# Editing an antibody Fv against a mobilization protein

The binder covers a mostly helical surface in the C-terminal half of the target, a mobilization protein. Nonpolar side chains lie there among charged ones, and the surface takes in a short connecting loop and the acidic tail.

Target sequence: MKTLQQQIASAEAKLARLRTKKKASDTRVKIVVGAVVAKAALESPQAAAKLAALLRERVTRDLDVKELQPLLSDLDQKAAQDE

Starting Fv: VH: QVQLVQSGAEVKKPGSSVKVSCKASGGTFNKYAISWVRQAPGQGLEWMGGITPIIDTTNYAQKFQGRVTITADESTSTAYMELSSLRSEDTAVYYCARETLSGSFSTSFDVWGQGTMVTVSS VL: QSVLTQPPSVSGAPGQRVTISCTGGNSNIGDVFEVHWYQQLPGAAPKLLIYGNDKRPSGVPDRFSGSQSGTSASLAITGLQADDEADYYCQSKDNKRSPLFFGGGTQLTVL

Here is the predicted structure of the unmutated complex.
Amino acid sequence: MKTLQQQIASAEAKLARLRTKKKASDTRVKIVVGAVVAKAALESPQAAAKLAALLRERVTRDLDVKELQPLLSDLDQKAAQDE
Amino acid sequence: QVQLVQSGAEVKKPGSSVKVSCKASGGTFNKYAISWVRQAPGQGLEWMGGITPIIDTTNYAQKFQGRVTITADESTSTAYMELSSLRSEDTAVYYCARETLSGSFSTSFDVWGQGTMVTVSS
Amino acid sequence: QSVLTQPPSVSGAPGQRVTISCTGGNSNIGDVFEVHWYQQLPGAAPKLLIYGNDKRPSGVPDRFSGSQSGTSASLAITGLQADDEADYYCQSKDNKRSPLFFGGGTQLTVL
Repeated sequence: MKTLQQQIASAEAKLARLRTKKKASDTRVKIVVGAVVAKAALESPQAAAKLAALLRERVTRDLDVKELQPLLSDLDQKAAQDE
Repeated sequence: QVQLVQSGAEVKKPGSSVKVSCKASGGTFNKYAISWVRQAPGQGLEWMGGITPIIDTTNYAQKFQGRVTITADESTSTAYMELSSLRSEDTAVYYCARETLSGSFSTSFDVWGQGTMVTVSS
Repeated sequence: QSVLTQPPSVSGAPGQRVTISCTGGNSNIGDVFEVHWYQQLPGAAPKLLIYGNDKRPSGVPDRFSGSQSGTSASLAITGLQADDEADYYCQSKDNKRSPLFFGGGTQLTVL
């Protein structure tokens, strides 16, 4: 017969494992969405222009600006097609 | 060739509003941000704000927040800047300018309108 | 707060070299944001002269050059000509307040 303290500890451990699993799943979804969107944007001048505009509007952290510079350059080059 | 053609000069009284137009030709309008930059006589360039139609987003310089409204009409390839509660210090040439697609997060402007003189006097 | 600072004026003789400085802070000039330069001839709209710190658009002669180091950028003009007499503006971004800032401008006189 488990004590109430033992039952609480077991439930807390299970909750922690579920939260970790949920976080990992959420991260994987974002990675897949990001890969799909970035690839699609590089295939269309309008989609490239839209993604480039969103990155300029929403990306503010200096590290992210630096990391995204090559992508932004490719998007702008693609967006300029159809001039 | 992309060109930006602005509406003609205006003379306004203090307290009124002015709306300047900027028509783009020779390119795809909605892909580019359009900014408004003013220059008072003998003074420097001052960014007022801009619009990015493809993401339906506007940004305003803090100094003009609440007095400036920037809009765009994609069907006519025209951007508009409206400045309200005019004062004599708003006397300036108002330029529209188009974003350069050069890959920089710090955007530059490669195409400029001819400018619109707005004179605010009693 | 973060403002791009330029000297109000510079001068040089024909054929000489001048430089125009543009000084900001870490939030607008540095490794993250590139600086652009504009020439404004008397009575004209500004014209993009240098973009991305050091790149020239088509049609801009190579006697115009740009550089960036730390929180400062510089426009260099060699072989000064009378037609270079104009106002010059730097421009970058400030993440704190506004996506775009111009420097105060520098009046170049060719003597």

All structures are computed, and every verdict on binding is a prediction drawn from the modeled interface, with nothing measured. H: and L: mark the binder's heavy and light chains, target residues have no prefix, and numbering is sequential along each chain. Each mutant is built from and compared with the parent sequence, the best design up to that point.

## L:Phe33Tyr

L:Phe33, in CDR-L1, rests against Val65. When tyrosine is introduced, predicted binding improves, and the mutant becomes the parent sequence. The new ring only grazes Thr60, Asp62 and Val65, but nearby L:Asp31 gains a salt bridge to Lys66. The benefit may therefore come indirectly, from how the loop settles.

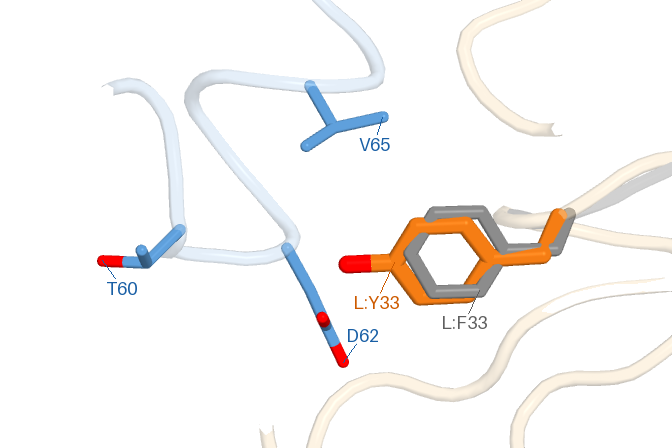
L:Phe33Tyr beside Thr60, Asp62 and Val65, with the old side chain gray, the new one orange and target residues blue. Each close-up shows one of several predicted models, with close polar atoms joined by dashes; only those that persist from model to model count as bonds in the text.

## H:Gly103Ala

H:Gly103, in CDR-H3, hydrogen bonds through its backbone to Gln69 and Asp76. According to the model, alanine likely diminishes binding greatly. No reliable pose emerges. Glycine fits tight spaces and unusual backbone angles, and even a methyl group may be too much here.

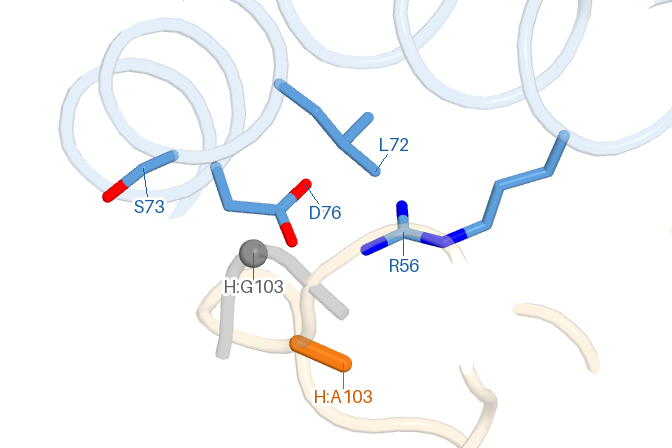
H:Gly103Ala overlaid on the parent pose, with Arg56, Leu72, Ser73 and Asp76.

## H:Phe105Lys

H:Phe105, in CDR-H3, nestles among Leu55, Arg56, Val59, Val65, Leu68, Gln69 and Leu72. With lysine here, predicted affinity falls far below that of the parent sequence. The model cannot place the binder with confidence, plausibly because a charge replaces the ring in a largely hydrophobic pocket.

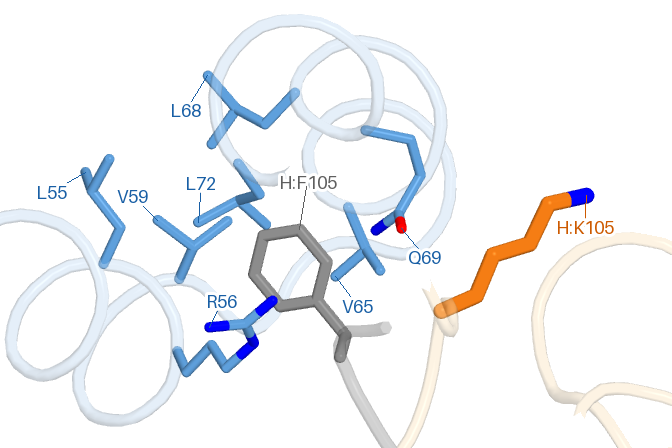
H:Phe105Lys among Leu55, Arg56, Val59, Val65, Leu68, Gln69 and Leu72.

## H:Leu101Phe

H:Leu101, in CDR-H3, lies against Asp76, Ala79 and Ala80. When phenylalanine takes its place, modeled binding improves, and the edit is carried forward. The partners stay the same, but a broad ring may cover the small alanine side chains more fully.

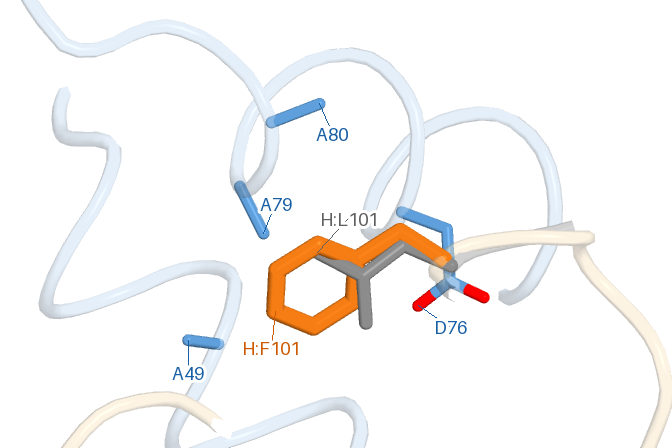
H:Leu101Phe with Ala49, Asp76, Ala79 and Ala80.

## H:Thr28Ile, H:Ile54Arg and H:Gly103Lys

H:Thr28 makes no lasting target contact, H:Ile54 leans on Ala49 and Lys50, and H:Gly103 bonds to Asp76. The model suggests that these edits together weaken binding severely. The pose is uncertain. Losing the glycine could be enough, although arginine near Lys50 may also be unfavorable.

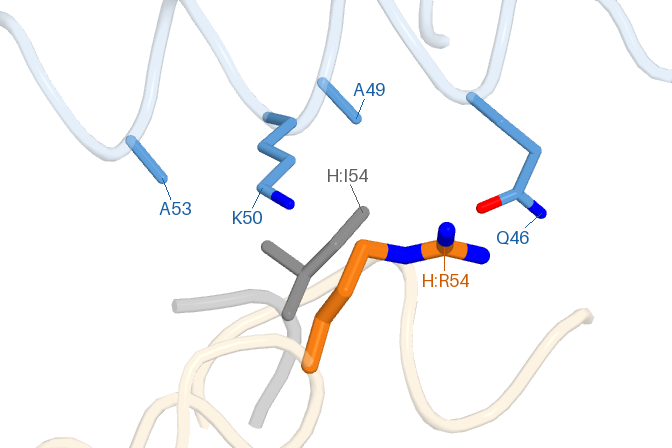
H:Ile54Arg overlaid on the parent pose, with Gln46, Ala49, Lys50 and Ala53.

## H:Phe101Tyr

H:Phe101 covers Asp76, Ala79 and Ala80. For the tyrosine mutant, computed affinity decreases. The ring keeps its partners, and H:Lys31 and H:Tyr32 engage Glu83, but hydrogen bonds from H:Ser102 to Asp76 and from H:Lys31 to the Gln81 backbone disappear. Accommodating the hydroxyl may shift the loops.

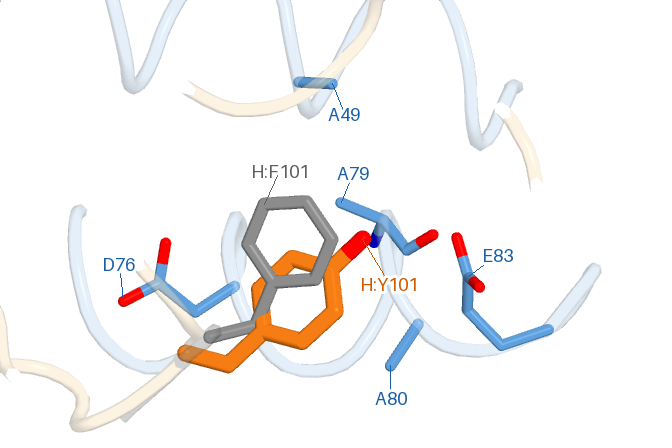
H:Phe101Tyr with Ala49, Asp76, Ala79, Ala80 and Glu83.

## L:Asn95Asp

L:Asn95, in CDR-L3, lightly touches Thr60. When aspartate is introduced, predicted binding is much weaker. The new carboxylate sits close to Asp62, so repulsion is the likely cause. L:Val32 also loses contact with Asp62, and the H:Ser102 bond to Asp76 goes.

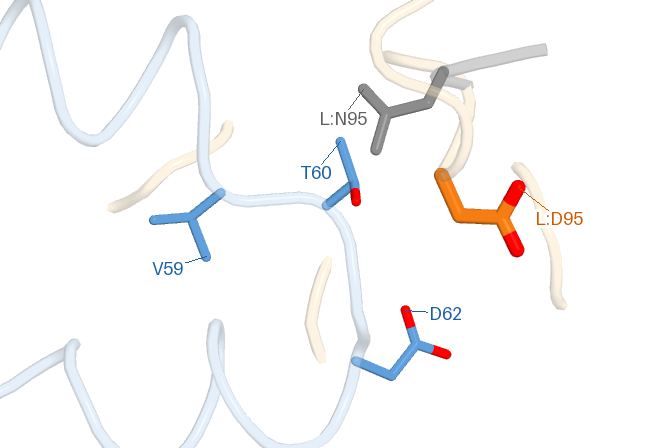
L:Asn95Asp near Val59, Thr60 and Asp62.

## H:Thr57Asn

H:Thr57, in CDR-H2, sits against Glu57. From what the model says, asparagine likely has little effect on binding, and the parent sequence stands. The amide keeps the contact and adds a hydrogen bond to Glu57, which may merely replace bonds to water.

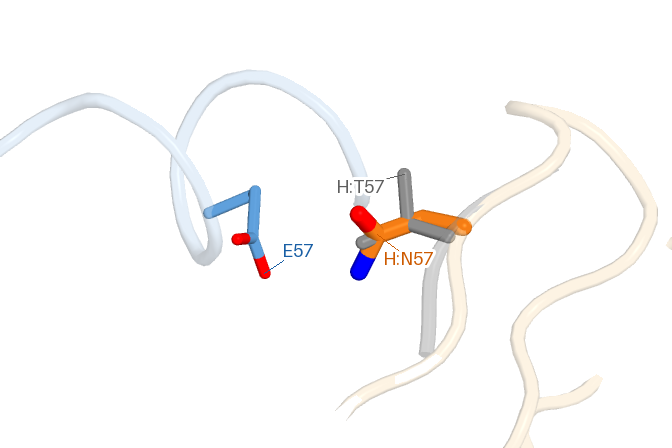
H:Thr57Asn beside Glu57.

## H:Gly103Ser

The backbone of H:Gly103 bonds to Asp76 in the parent sequence. With serine, expected affinity drops sharply. As with alanine, no dependable pose is found, suggesting that the position tolerates neither a polar nor a nonpolar side chain.

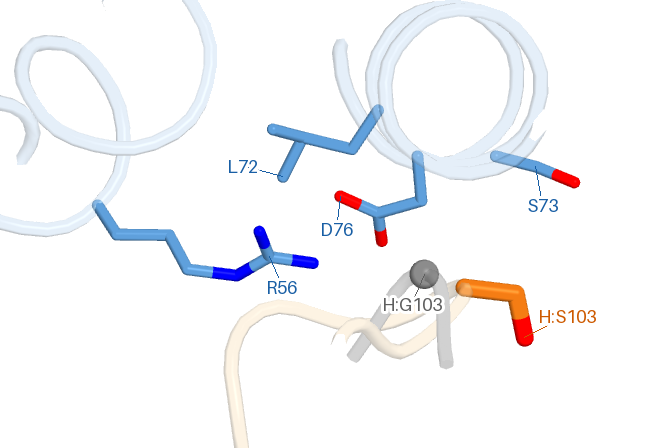
H:Gly103Ser with Arg56, Leu72, Ser73 and Asp76.

## H:Asn59Glu, H:Ser104Asp and H:Phe105Lys

H:Asn59 hydrogen bonds to Glu57, the H:Ser104 backbone bonds to Arg56, and H:Phe105 fills the hydrophobic pocket. When all three are replaced, modeled binding is greatly weakened. The binder has no well-defined placement. H:Phe105Lys does this alone, so the other edits cannot be judged.

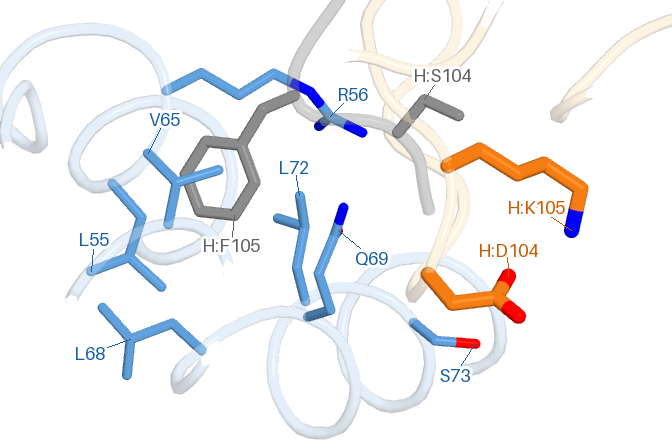
H:Phe105Lys and H:Ser104Asp overlaid on the parent pose, with Leu55, Arg56, Val65, Leu68, Gln69, Leu72 and Ser73.

## H:Ile54Val

H:Ile54, in CDR-H2, contacts Ala49 and Lys50. The model indicates that valine likely leaves binding about the same, and the edit is not kept. The shorter side chain retains Lys50 and gives up Ala49, a contact that apparently contributes little.

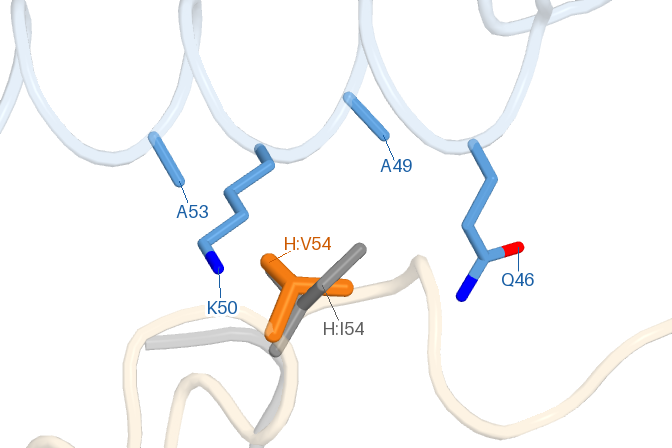
H:Ile54Val with Gln46, Ala49, Lys50 and Ala53.

## H:Ser102Arg

H:Ser102, in CDR-H3, makes a backbone hydrogen bond to Asp76. The arginine mutant has lower predicted affinity than the parent sequence. That bond survives, but no salt bridge to Asp76 forms. H:Lys31 and H:Tyr32 pick up Glu83 while the bond to Gln81 is lost, changes that do not clearly explain the decline.

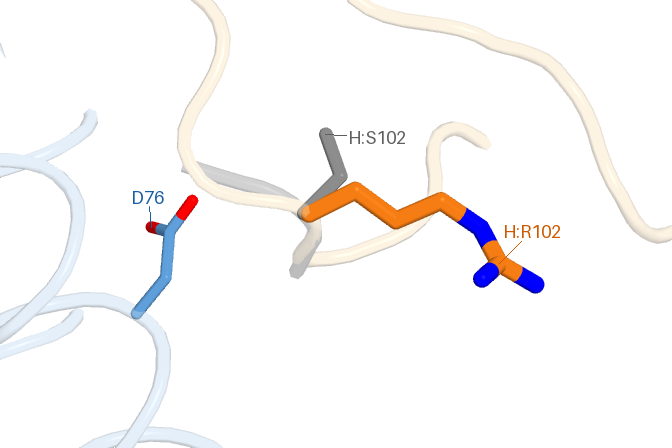
H:Ser102Arg beside Asp76.

## H:Tyr32Arg, H:Phe105Gly and L:Val32Gly

H:Tyr32 has no stable partner, H:Phe105 occupies the pocket, and L:Val32 touches Asp62, Val65 and Lys66. When these edits enter the parent sequence, computed binding is far weaker. No trustworthy pose results. Emptying the pocket is the likeliest cause, though this mutant does not isolate it.

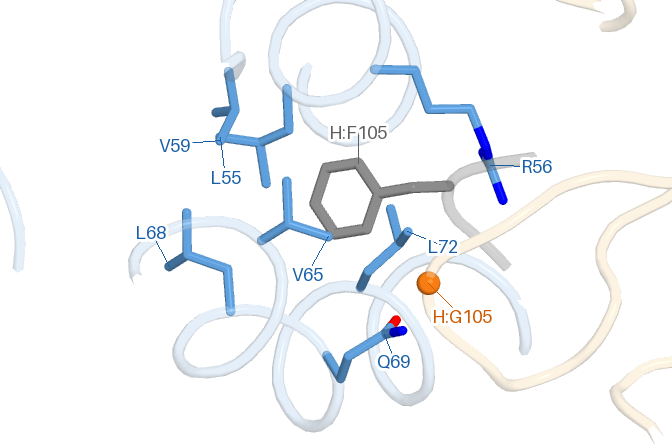
H:Phe105Gly overlaid on the parent pose, with Leu55, Arg56, Val59, Val65, Leu68, Gln69 and Leu72.

## H:Thr100Leu, H:Phe101Leu and H:Ser104Asp

H:Thr100 brushes Asp76, H:Phe101 covers Asp76, Ala79 and Ala80, and the H:Ser104 backbone bonds to Arg56. By the model's account, the combination likely diminishes binding greatly. The pose is unresolved. Earlier designs dock with H:Leu101, so suspicion falls on the other edits or their combined effect on CDR-H3.

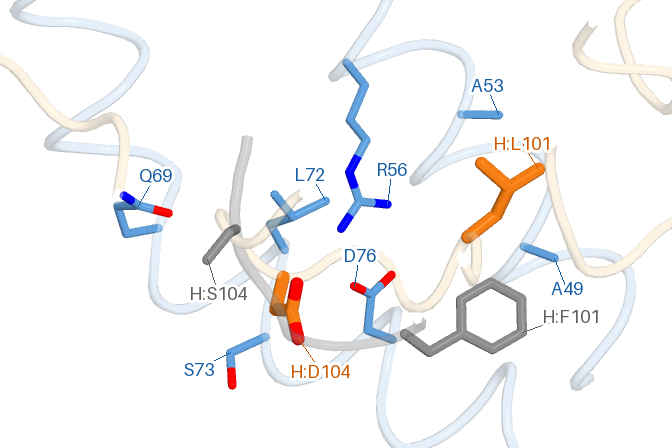
H:Phe101Leu and H:Ser104Asp overlaid on the parent pose, with Ala49, Ala53, Arg56, Gln69, Leu72, Ser73 and Asp76.

## H:Phe105Leu

H:Phe105 spans the pocket from Leu55 and Val59 to Leu68 and Leu72. With leucine, predicted affinity decreases steeply. The smaller side chain still reaches Arg56, Val65 and Leu72 but loses Leu55, Val59, Leu68 and Gln69. Hydrophobicity alone seems insufficient without the ring's size and shape.

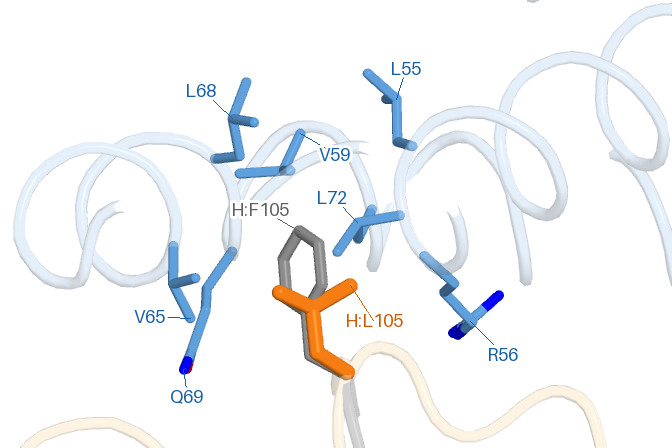
H:Phe105Leu among Leu55, Arg56, Val59, Val65, Leu68, Gln69 and Leu72.

## H:Tyr32Arg, H:Thr100Phe and H:Thr107Lys

H:Tyr32, in CDR-H1, has no consistent contact, while in CDR-H3 H:Thr100 skims Asp76 and H:Thr107 skims Arg56. When all three edits are introduced, predicted binding improves, giving a new parent sequence.

H:Arg32 and H:Lys31 both form salt bridges to Glu83, H:Lys107 lies against Arg56, and H:Phe100 finds no lasting partner. L:Asn95 also bonds to the Thr60 backbone. Charge pairing with the acidic tail is a plausible explanation, but no single edit can take the credit.

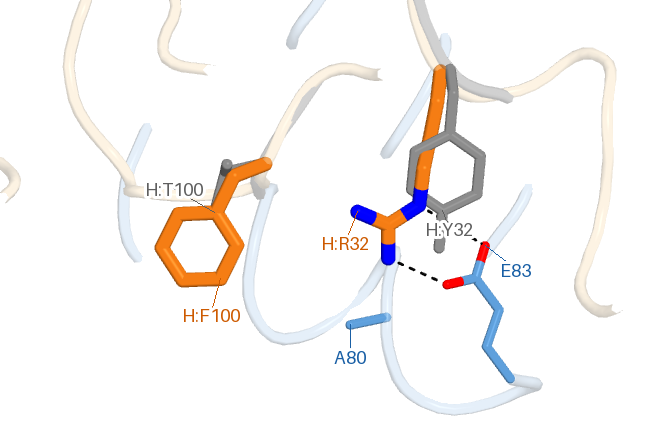
H:Tyr32Arg and H:Thr100Phe with Ala80 and Glu83.

## L:Val32Trp, L:Tyr33Ile and L:Asn95Glu

L:Val32 contacts Asp62, Val65 and Lys66, L:Tyr33 rests on Val65, and L:Asn95 bonds to the Thr60 backbone. The model suggests that this set likely reduces binding. Neither L:Trp32 nor L:Ile33 holds Val65, and L:Glu95 brings negative charge near Asp62. The hydrogen bond from L:Asn28 to Asp62 and the salt bridge from L:Asp31 to Lys66 also vanish. Any of these changes could contribute.

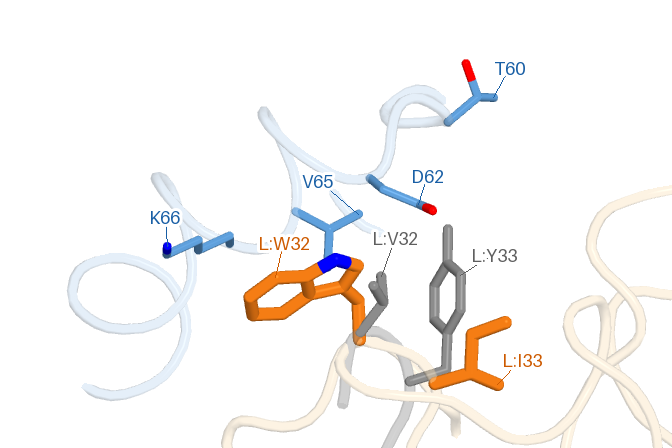
L:Val32Trp and L:Tyr33Ile with Thr60, Asp62, Val65 and Lys66.

## The resulting design

The best design carries L:Phe33Tyr, H:Leu101Phe, H:Tyr32Arg, H:Thr100Phe and H:Thr107Lys. Its interface is modeled with confidence, and it is predicted to bind far better than the starting Fv.

Final Fv: VH: QVQLVQSGAEVKKPGSSVKVSCKASGGTFNKRAISWVRQAPGQGLEWMGGITPIIDTTNYAQKFQGRVTITADESTSTAYMELSSLRSEDTAVYYCAREFFSGSFSKSFDVWGQGTMVTVSS VL: QSVLTQPPSVSGAPGQRVTISCTGGNSNIGDVYEVHWYQQLPGAAPKLLIYGNDKRPSGVPDRFSGSQSGTSASLAITGLQADDEADYYCQSKDNKRSPLFFGGGTQLTVL

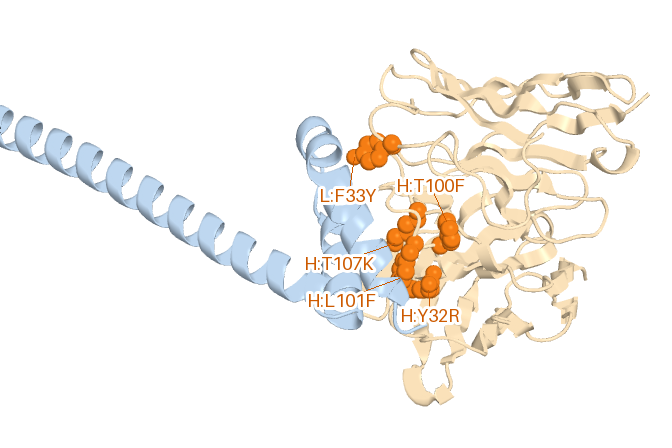
The final complex, with the target pale blue, the binder pale orange and side chains that differ from the start as orange spheres.

## What this target wants from a binder

The predictions favor an interface centered on CDR-H3. H:Phe105 fills the pocket lined by Leu55, Val59, Val65, Leu68 and Leu72, while H:Gly103 and its serine neighbors offer backbone hydrogen bonds to Arg56, Gln69 and Asp76. Over Ala79 and Ala80, H:Phe101 is preferred to leucine or tyrosine.

Around this core, the favored design matches the target's charges: H:Lys31 and H:Arg32 face the acidic tail, H:Glu99 pairs with Arg56, and L:Asp31 pairs with Lys66. L:Val32 and L:Tyr33 cover Val65, and neutral L:Asn95 suits the loop at Thr60. CDR-H2 tolerates the conservative edits H:Ile54Val and H:Thr57Asn.

The predictions argue against a smaller or charged replacement for H:Phe105, any side chain in place of H:Gly103, arginine in place of H:Ser102, and an acidic replacement for L:Asn95 beside Asp62.